Student: How does a binder grip a helical surface where charged and polar side chains, which are costly to strip of water, lie right beside greasy ones? That is the problem posed by this DUF1311 domain-containing protein from Enterobacterales.

The target sequence is: MGVWLTLLLCAPAHAASFNCGLAEQADERAICADPYLSEQDVRLATTYHRLREHLLMGGRAALQDEQEAWLRQRRQCGADRACLQQQYTVRQQALDALYRQHRQPE

The starting binder, a nanobody, is: QVQLVESGGGLVQPRGSLRLSCAASGFTIDINIMSWYRQAPGKEREMVSTIYGLSGITNYSDSVKGRFTISRDNAKNTVYLHMNSLKPEDTAVYYCNAATGSDTPWGQGTQVTVSS

Co-folded model of the target and the binder:
Amino acid sequence: MGVWLTLLLCAPAHAASFNCGLAEQADERAICADPYLSEQDVRLATTYHRLREHLLMGGRAALQDEQEAWLRQRRQCGADRACLQQQYTVRQQALDALYRQHRQPE
Amino acid sequence: QVQLVESGGGLVQPRGSLRLSCAASGFTIDINIMSWYRQAPGKEREMVSTIYGLSGITNYSDSVKGRFTISRDNAKNTVYLHMNSLKPEDTAVYYCNAATGSDTPWGQGTQVTVSS
């Protein structure tokens, strides 16, 4: 019975929101190799997608552009774990703030 | 043409203040990630401060927290770095950077020198 639950918890050949088997960039490889960073990446991607559900067409385009810009900034960290950790922490805070704004009509 | 132009650098005494400006053209800062970096002689370029366009959230390196403030004026398409309580260790070339959906342009840099 316990083996069953363990198999469900060991799902990620790709623990991040992207395919770790195809990761070629230094930041991607570092994220995939670190379970903590991988979890933060999945959390960020989840928040991003939920935020898109609450935005109108123009807001979705702006959010997508900013997310692509953030990914370029994350790439500058290379394999530096402290840099990557700070990038995820601050970006998650920014997305959470936007989500609160758009989930509660102003 | 995408361009970032820094200004406001100069020579200042310790504990003095400066305001750096970064005027952007060819794109709007209100949906992009704007940052200040600095590079001292013999050192690697380091992040100083960042402002996220959509949320307005700001971030600072530990070495400048409480002394520096990043801000922006979207109508002027300009980002500022307000530097207070300056130290000789803040001496560096300061660069403006944008992370956009397609590019990461850099400014030419502006020199800040804090006399010792």

Tutor: Every structure and outcome here comes from computation, not from an assay. Numbering runs sequentially along each chain, without an antibody scheme. Each variant makes swaps in the binder and is compared with the template, the best design so far.

Student: Does p.Ser55Met/p.Asn59Leu cost us any binding?

Tutor: Yes, the predicted loss is large. In the template, CDR2's Ser55 rests on target Ala94 and Leu98, and its Asn59 on target Val90. Greasier replacements might seem suitable, but the variant has no reliable placement, so neither swap can be singled out.

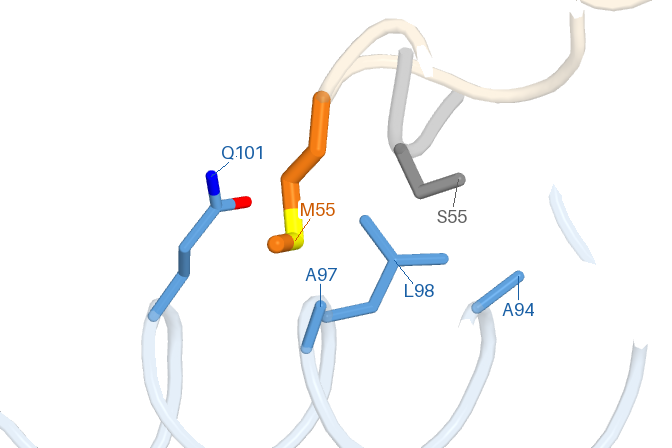
The p.Ser55Met swap, overlaid on the earlier pose near target Ala94 and Leu98, with the old side chain gray, the new one orange and target residues blue. In every panel, a dashed line is a polar contact in that particular model; the discussion ignores those that don't recur across predictions.

Student: True or false: p.Ser102Glu would favor binding.

Tutor: False; it is predicted to disfavor binding. This CDR3 serine only grazes target Arg72. Glutamate could in principle pair with arginine, but no dependable pose emerges, leaving the cause unclear.

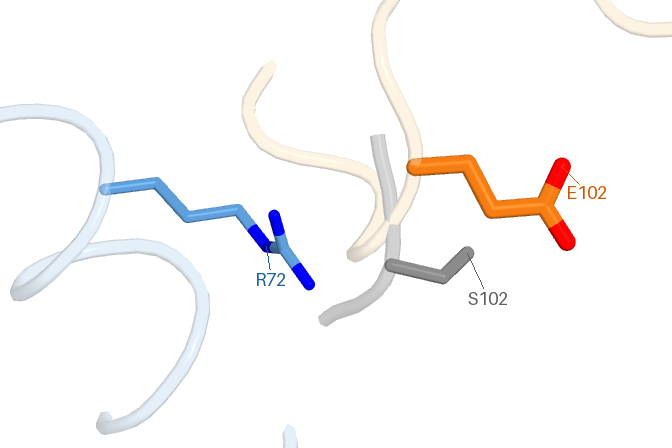
The p.Ser102Glu swap, overlaid on the earlier pose beside target Arg72.

Student: Does p.Asp103Glu lose or gain affinity?

Tutor: Neither, as modelled. Both acids merely brush target Arg72 from CDR3, so the extra reach buys no salt bridge. Binder Thr100 loses its backbone hydrogen bond to that arginine without evident cost. We keep the starting template.

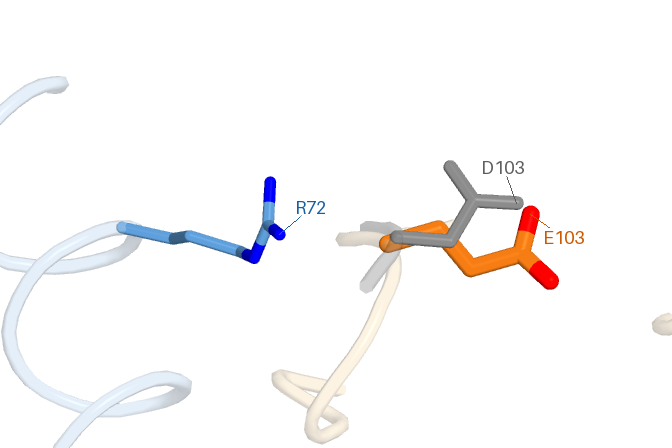
The p.Asp103Glu swap beside target Arg72.

Student: Does p.Asn32Ala/p.Gly101Lys bind less or more avidly?

Tutor: Far more avidly, by prediction, and it becomes the template. CDR1 position 32 makes no lasting contact either way. In CDR3, Lys101 keeps glycine's backbone hydrogen bond to target Arg72 and adds packing and a salt bridge with target Asp65, while binder Thr100 loses its bond to Arg72. Charge pairing is a plausible explanation, but the swaps arrive together, so credit stays unassigned.

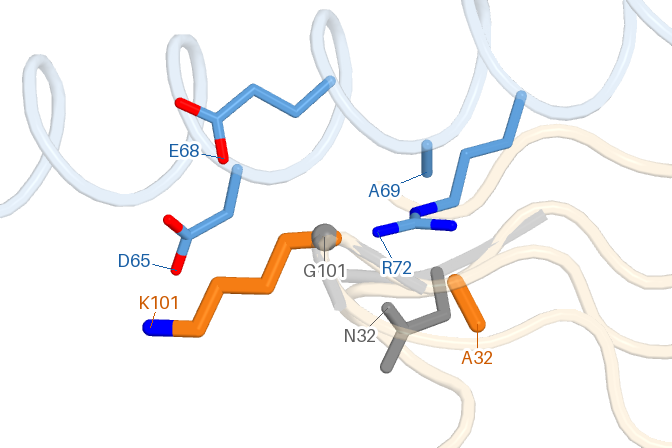
The p.Asn32Ala/p.Gly101Lys variant, with target Asp65, Glu68, Ala69 and Arg72.

Student: Does p.Leu54Tyr reduce affinity?

Tutor: No, predicted affinity rises, and this is the new template. Like leucine, the CDR2 tyrosine lies against target Ala62, Leu63 and Leu98 and bonds through its backbone to target Glu66, but it also reaches target Gly59. The ring probably covers this nonpolar patch more fully. Elsewhere, binder Tyr37 and Thr104 gain hydrogen bonds to target Gln87 and Gln76, respectively, and binder Met47 meets target Val90.

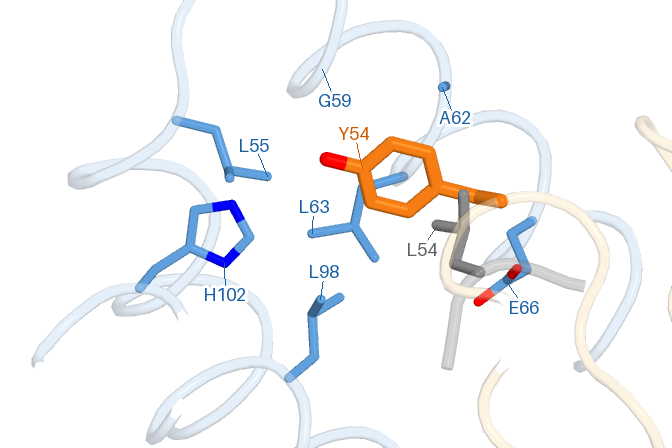
The p.Leu54Tyr swap among target Gly59, Ala62, Leu63 and Leu98.

Student: Does p.Tyr54Asn cost us any binding?

Tutor: Yes, a great deal in the prediction. Asparagine only skims target Ala62, Leu63 and Glu66, giving up the ring's packing and the backbone hydrogen bond. A short polar amide seems a poor partner for leucines.

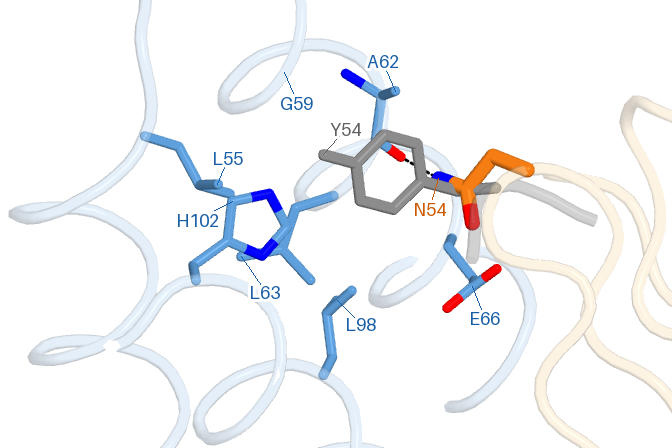
The p.Tyr54Asn swap near target Ala62, Leu63 and Glu66.

Student: True or false: p.Gly53Phe would favor binding.

Tutor: True, as computed, so it joins the template. This CDR2 glycine hardly touches target Glu66. Phenylalanine lies across target Asp65, Glu66 and Ala69 and makes a backbone hydrogen bond to Glu66, though binder Ala99 loses contact with Ala69. Even acidic residues have carbon stems, which likely give the ring a surface to rest on.

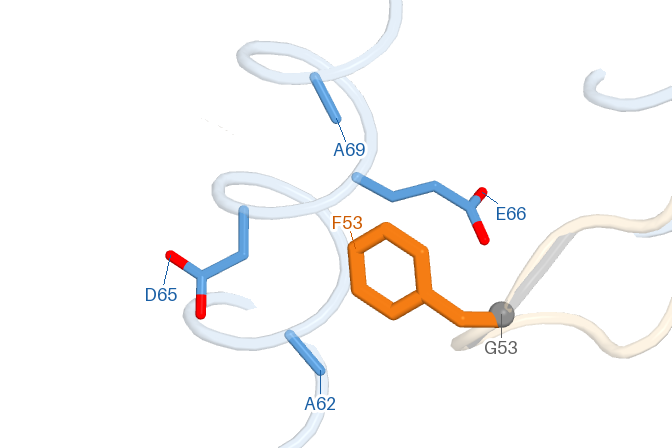
The p.Gly53Phe swap beside target Asp65, Glu66 and Ala69.

Student: Does p.Phe53Val/p.Thr100Phe lose or gain affinity?

Tutor: It loses heavily in the model. Valine holds none of the ring's contacts, and binder Tyr54 loses target Gly59, Leu63 and its bond to Glu66. In CDR3, Thr100 grazes target Ala69 and Arg72, and its replacement grazes only Ala69. CDR2 appears to loosen, but either swap could contribute.

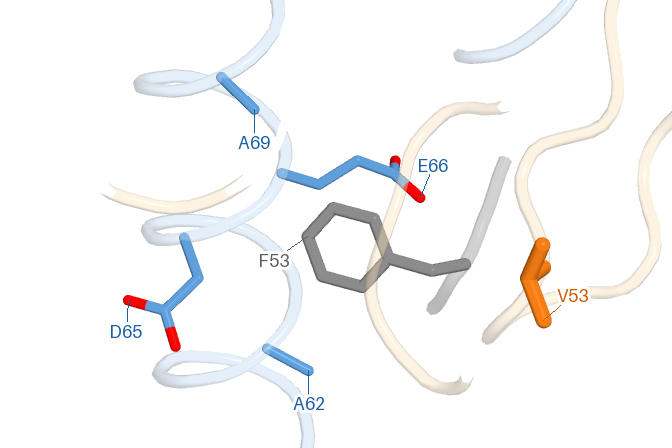
The p.Phe53Val swap near target Asp65, Glu66 and Ala69.

Student: Does p.Tyr54Gly/p.Thr104Ile bind less or more avidly?

Tutor: Less avidly, the prediction says. Glycine retains the backbone bond to target Glu66 but none of the packing. Isoleucine drops the CDR3 threonine's contact with target Arg72 and its hydrogen bond to target Gln76, having no hydroxyl to offer. Other hydrogen bonds come and go, including a new one from binder Ser55 to target Glu66, which may cushion the loss. The two swaps' effects cannot be separated.

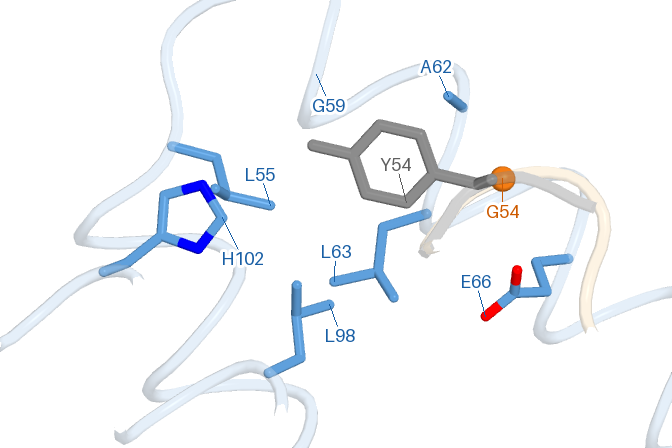
The p.Tyr54Gly swap near target Ala62, Leu63, Glu66 and Leu98.

Student: Does p.Phe53Trp reduce affinity?

Tutor: Yes, modelled affinity falls. Tryptophan meets the same target Asp65, Glu66 and Ala69 and keeps the backbone bond, so the contacts don't explain it. Perhaps the larger ring fits less comfortably.

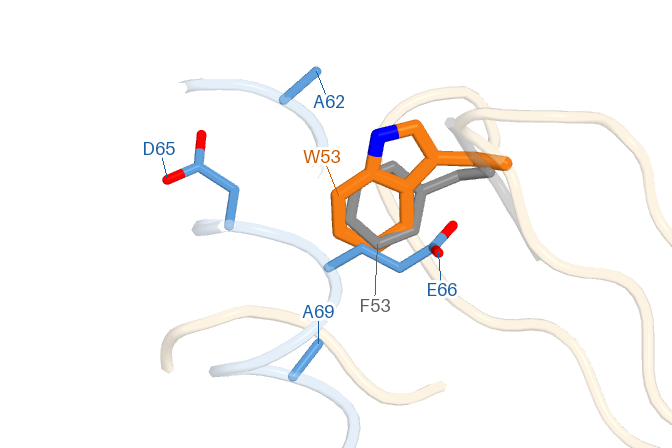
The p.Phe53Trp swap beside target Asp65, Glu66 and Ala69.

Student: Does p.Tyr54Trp cost us any binding?

Tutor: No, predicted binding holds. Tryptophan keeps tyrosine's contacts and adds target Leu55. Binder Lys101 gains a salt bridge to target Glu68, while around target Glu66, binder Ser55 gains a bond and binder Ile33 and Phe53 each give something up. The patch apparently accepts either ring, and tyrosine stays.

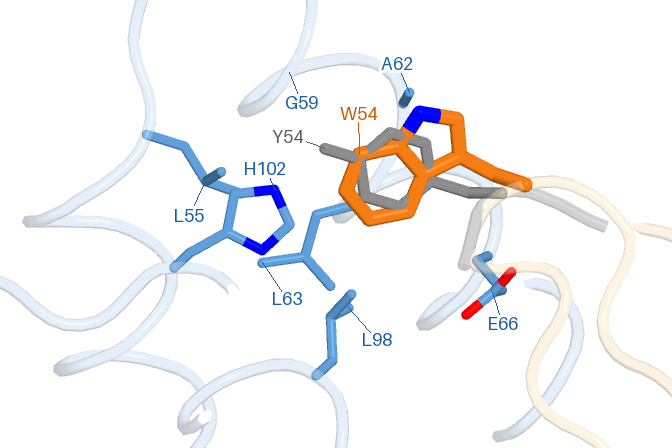
The p.Tyr54Trp swap among target Leu55, Gly59, Leu63 and Leu98.

Student: True or false: p.Ile57Phe/p.Lys101Tyr would favor binding.

Tutor: False; it is expected to disfavor binding strongly. In the template, CDR2's Ile57 sits on target Ala94 and Ala97, while binder Lys101 lies along target Asp65 and Glu68, pairing with Asp65. Tyrosine cannot supply that charge, but with two swaps and no trustworthy pose, the cause remains open.

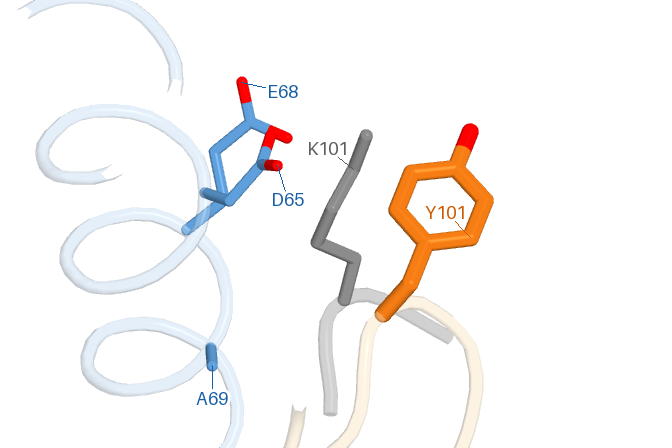
The p.Lys101Tyr swap, overlaid on the earlier pose near target Asp65, Glu68 and Ala69.

Student: Does p.Ile57Tyr lose or gain affinity?

Tutor: Neither, by prediction. Tyrosine still covers target Ala94 and Ala97 and adds packing and a hydrogen bond with target Gln93. Binder Tyr52 picks up target Val90, but binder Tyr37 and Thr104 lose their bonds to target Gln87 and Gln76. The changes may cancel, and isoleucine stays.

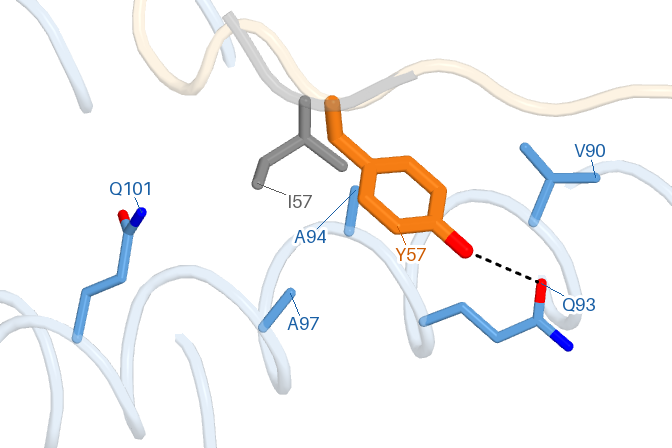
The p.Ile57Tyr swap beside target Gln93, Ala94 and Ala97.

Student: Does p.Asp103Lys bind less or more avidly?

Tutor: About equally, as computed, so the template stands. Reversing a charge near target Arg72 might suggest repulsion, yet lysine, like aspartate, scarcely touches it. This side chain probably faces mostly water.

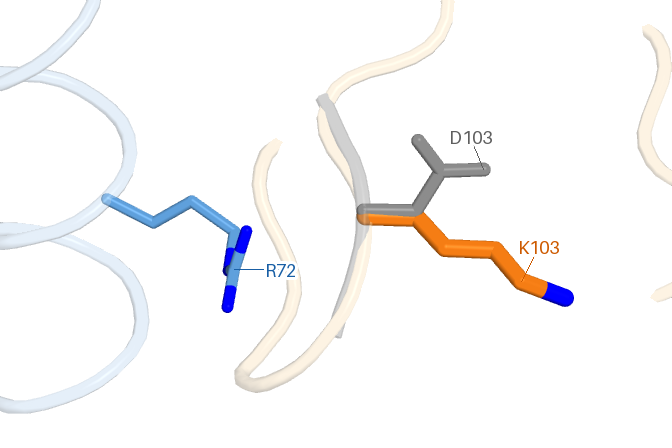
The p.Asp103Lys swap beside target Arg72.

Student: Does p.Ala99Gly reduce affinity?

Tutor: Yes, predicted affinity drops sharply. The CDR3 alanine presses on target Gln73, whereas glycine only brushes Gln73 and Ala69, even though binder Ile33 now reaches Gln73. Removing the methyl may both leave a gap and make the loop floppier.

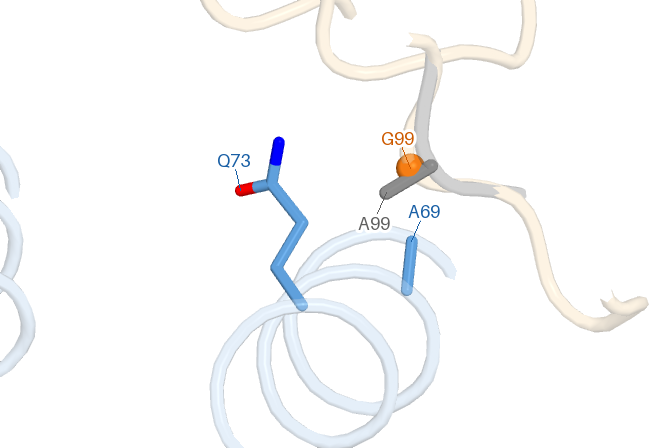
The p.Ala99Gly swap near target Ala69 and Gln73.

Student: Does p.Tyr52Leu cost us any binding?

Tutor: Yes, binding is lost in the model. This CDR2 tyrosine spans target Glu66, Arg91 and Ala94, while leucine keeps only Glu66. It seems too short to bridge the neighboring helices.

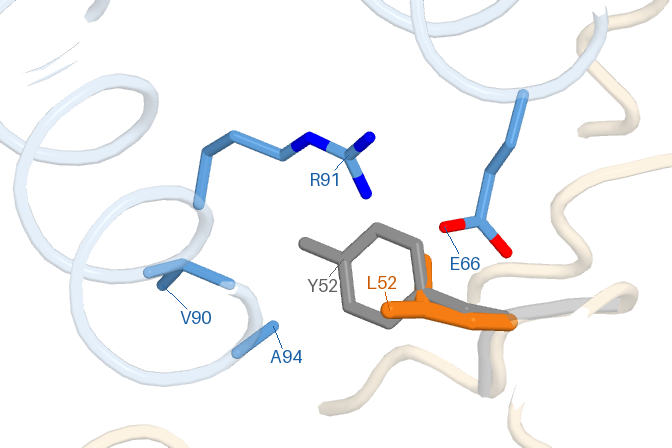
The p.Tyr52Leu swap among target Glu66, Val90, Arg91 and Ala94.

Student: True or false: p.Thr100Ser would favor binding.

Tutor: False; predicted binding is essentially unaffected. Both residues just skim target Ala69 and Arg72, so threonine's methyl apparently does little here. The template is unchanged.

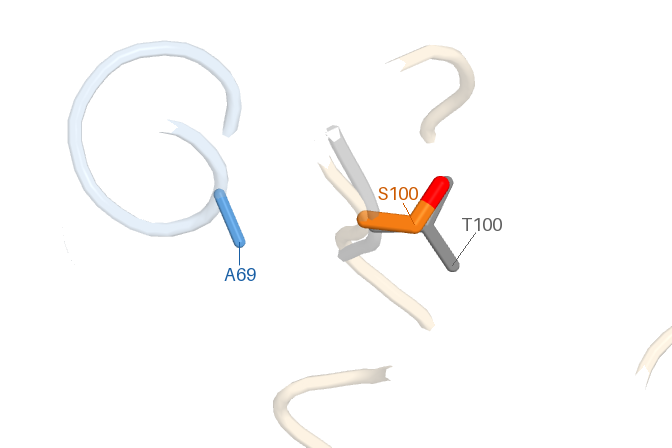
The p.Thr100Ser swap near target Ala69.

Student: Does p.Asp103Tyr lose or gain affinity?

Tutor: Neither, in the prediction, and aspartate stays. The ring makes the same glancing contact with target Arg72. Acid, base and aromatic all fare alike, suggesting that this side chain contributes little.

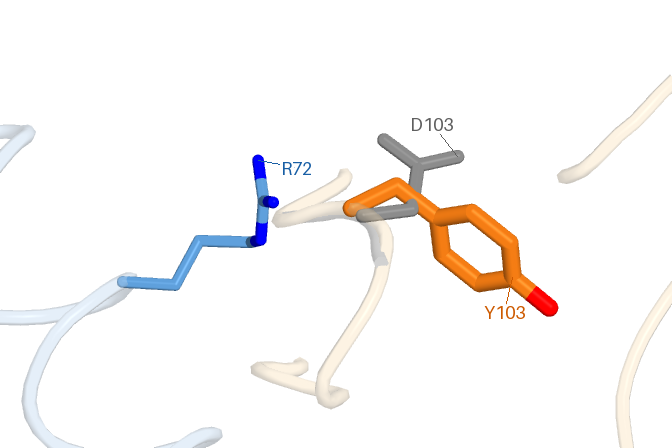
The p.Asp103Tyr swap beside target Arg72.

Student: Does p.Lys101Tyr alone bind less or more avidly?

Tutor: Less avidly, as modelled. The backbone bond to target Arg72 survives, but the salt bridge to target Asp65 and the packing on Asp65 and Glu68 disappear, and binder Phe53 slips off target Ala69. This isolates lysine's value, which probably lies in a flexible, positive side chain meeting an acidic patch. The loss is milder than with p.Ile57Phe included, so that swap likely adds harm in that pairing.

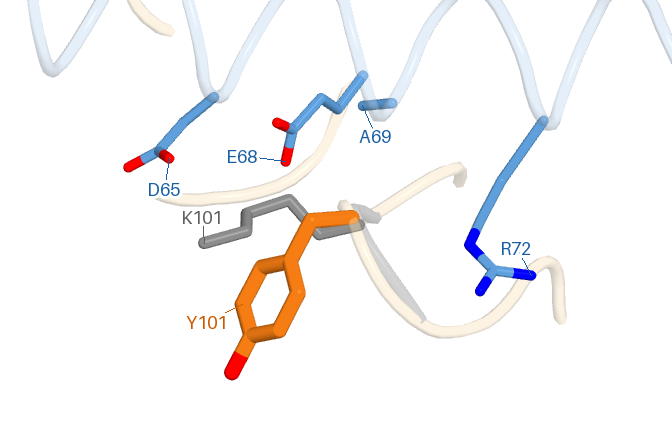
The p.Lys101Tyr swap near target Asp65, Glu68, Ala69 and Arg72.

Student: Which design is best overall?

Tutor: The template carrying p.Asn32Ala/p.Gly53Phe/p.Leu54Tyr/p.Gly101Lys. It has a confidently modelled interface and is predicted to bind far better than the start.

Its sequence is: QVQLVESGGGLVQPRGSLRLSCAASGFTIDIAIMSWYRQAPGKEREMVSTIYFYSGITNYSDSVKGRFTISRDNAKNTVYLHMNSLKPEDTAVYYCNAATKSDTPWGQGTQVTVSS

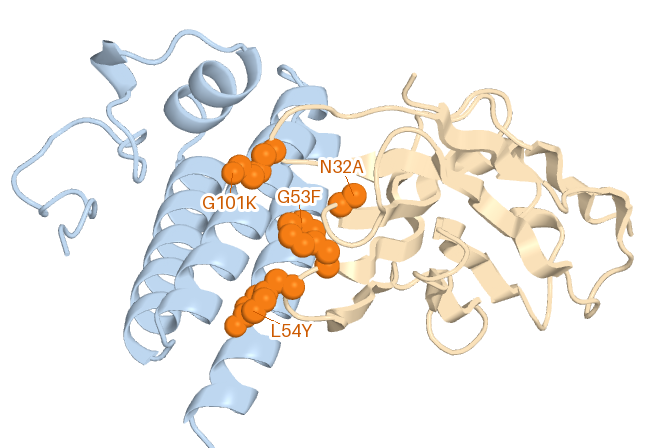
The final complex, with the target pale blue, the binder pale orange and side chains that differ from the start as orange spheres.

Student: So what does this target want from a binder?

Tutor: The predictions favor a run of aromatics in the binder's CDR2: Tyr52 reaching target Arg91 and Ala94, Phe53 lying over target Asp65, Glu66 and Ala69, and tyrosine or tryptophan at 54 covering the patch around target Leu63 and Leu98. Backbone hydrogen bonds to target Glu66 accompany that packing.

In CDR3, they favor Lys101 against target Asp65 and Ala99 against target Gln73. Binder Thr104 bonds to target Gln76, though its separate worth is untested. Binder position 103 tolerates varied chemistry, 100 accepts serine and 57 accepts tyrosine, all without predicted gain.

They argue against shrinking binder residues 52, 54 or 99, enlarging 53 to tryptophan, trading the charge at 101 for a ring, or putting glutamate at 102. Added bulk or charge appears to pay only where the target offers a matching surface within reach.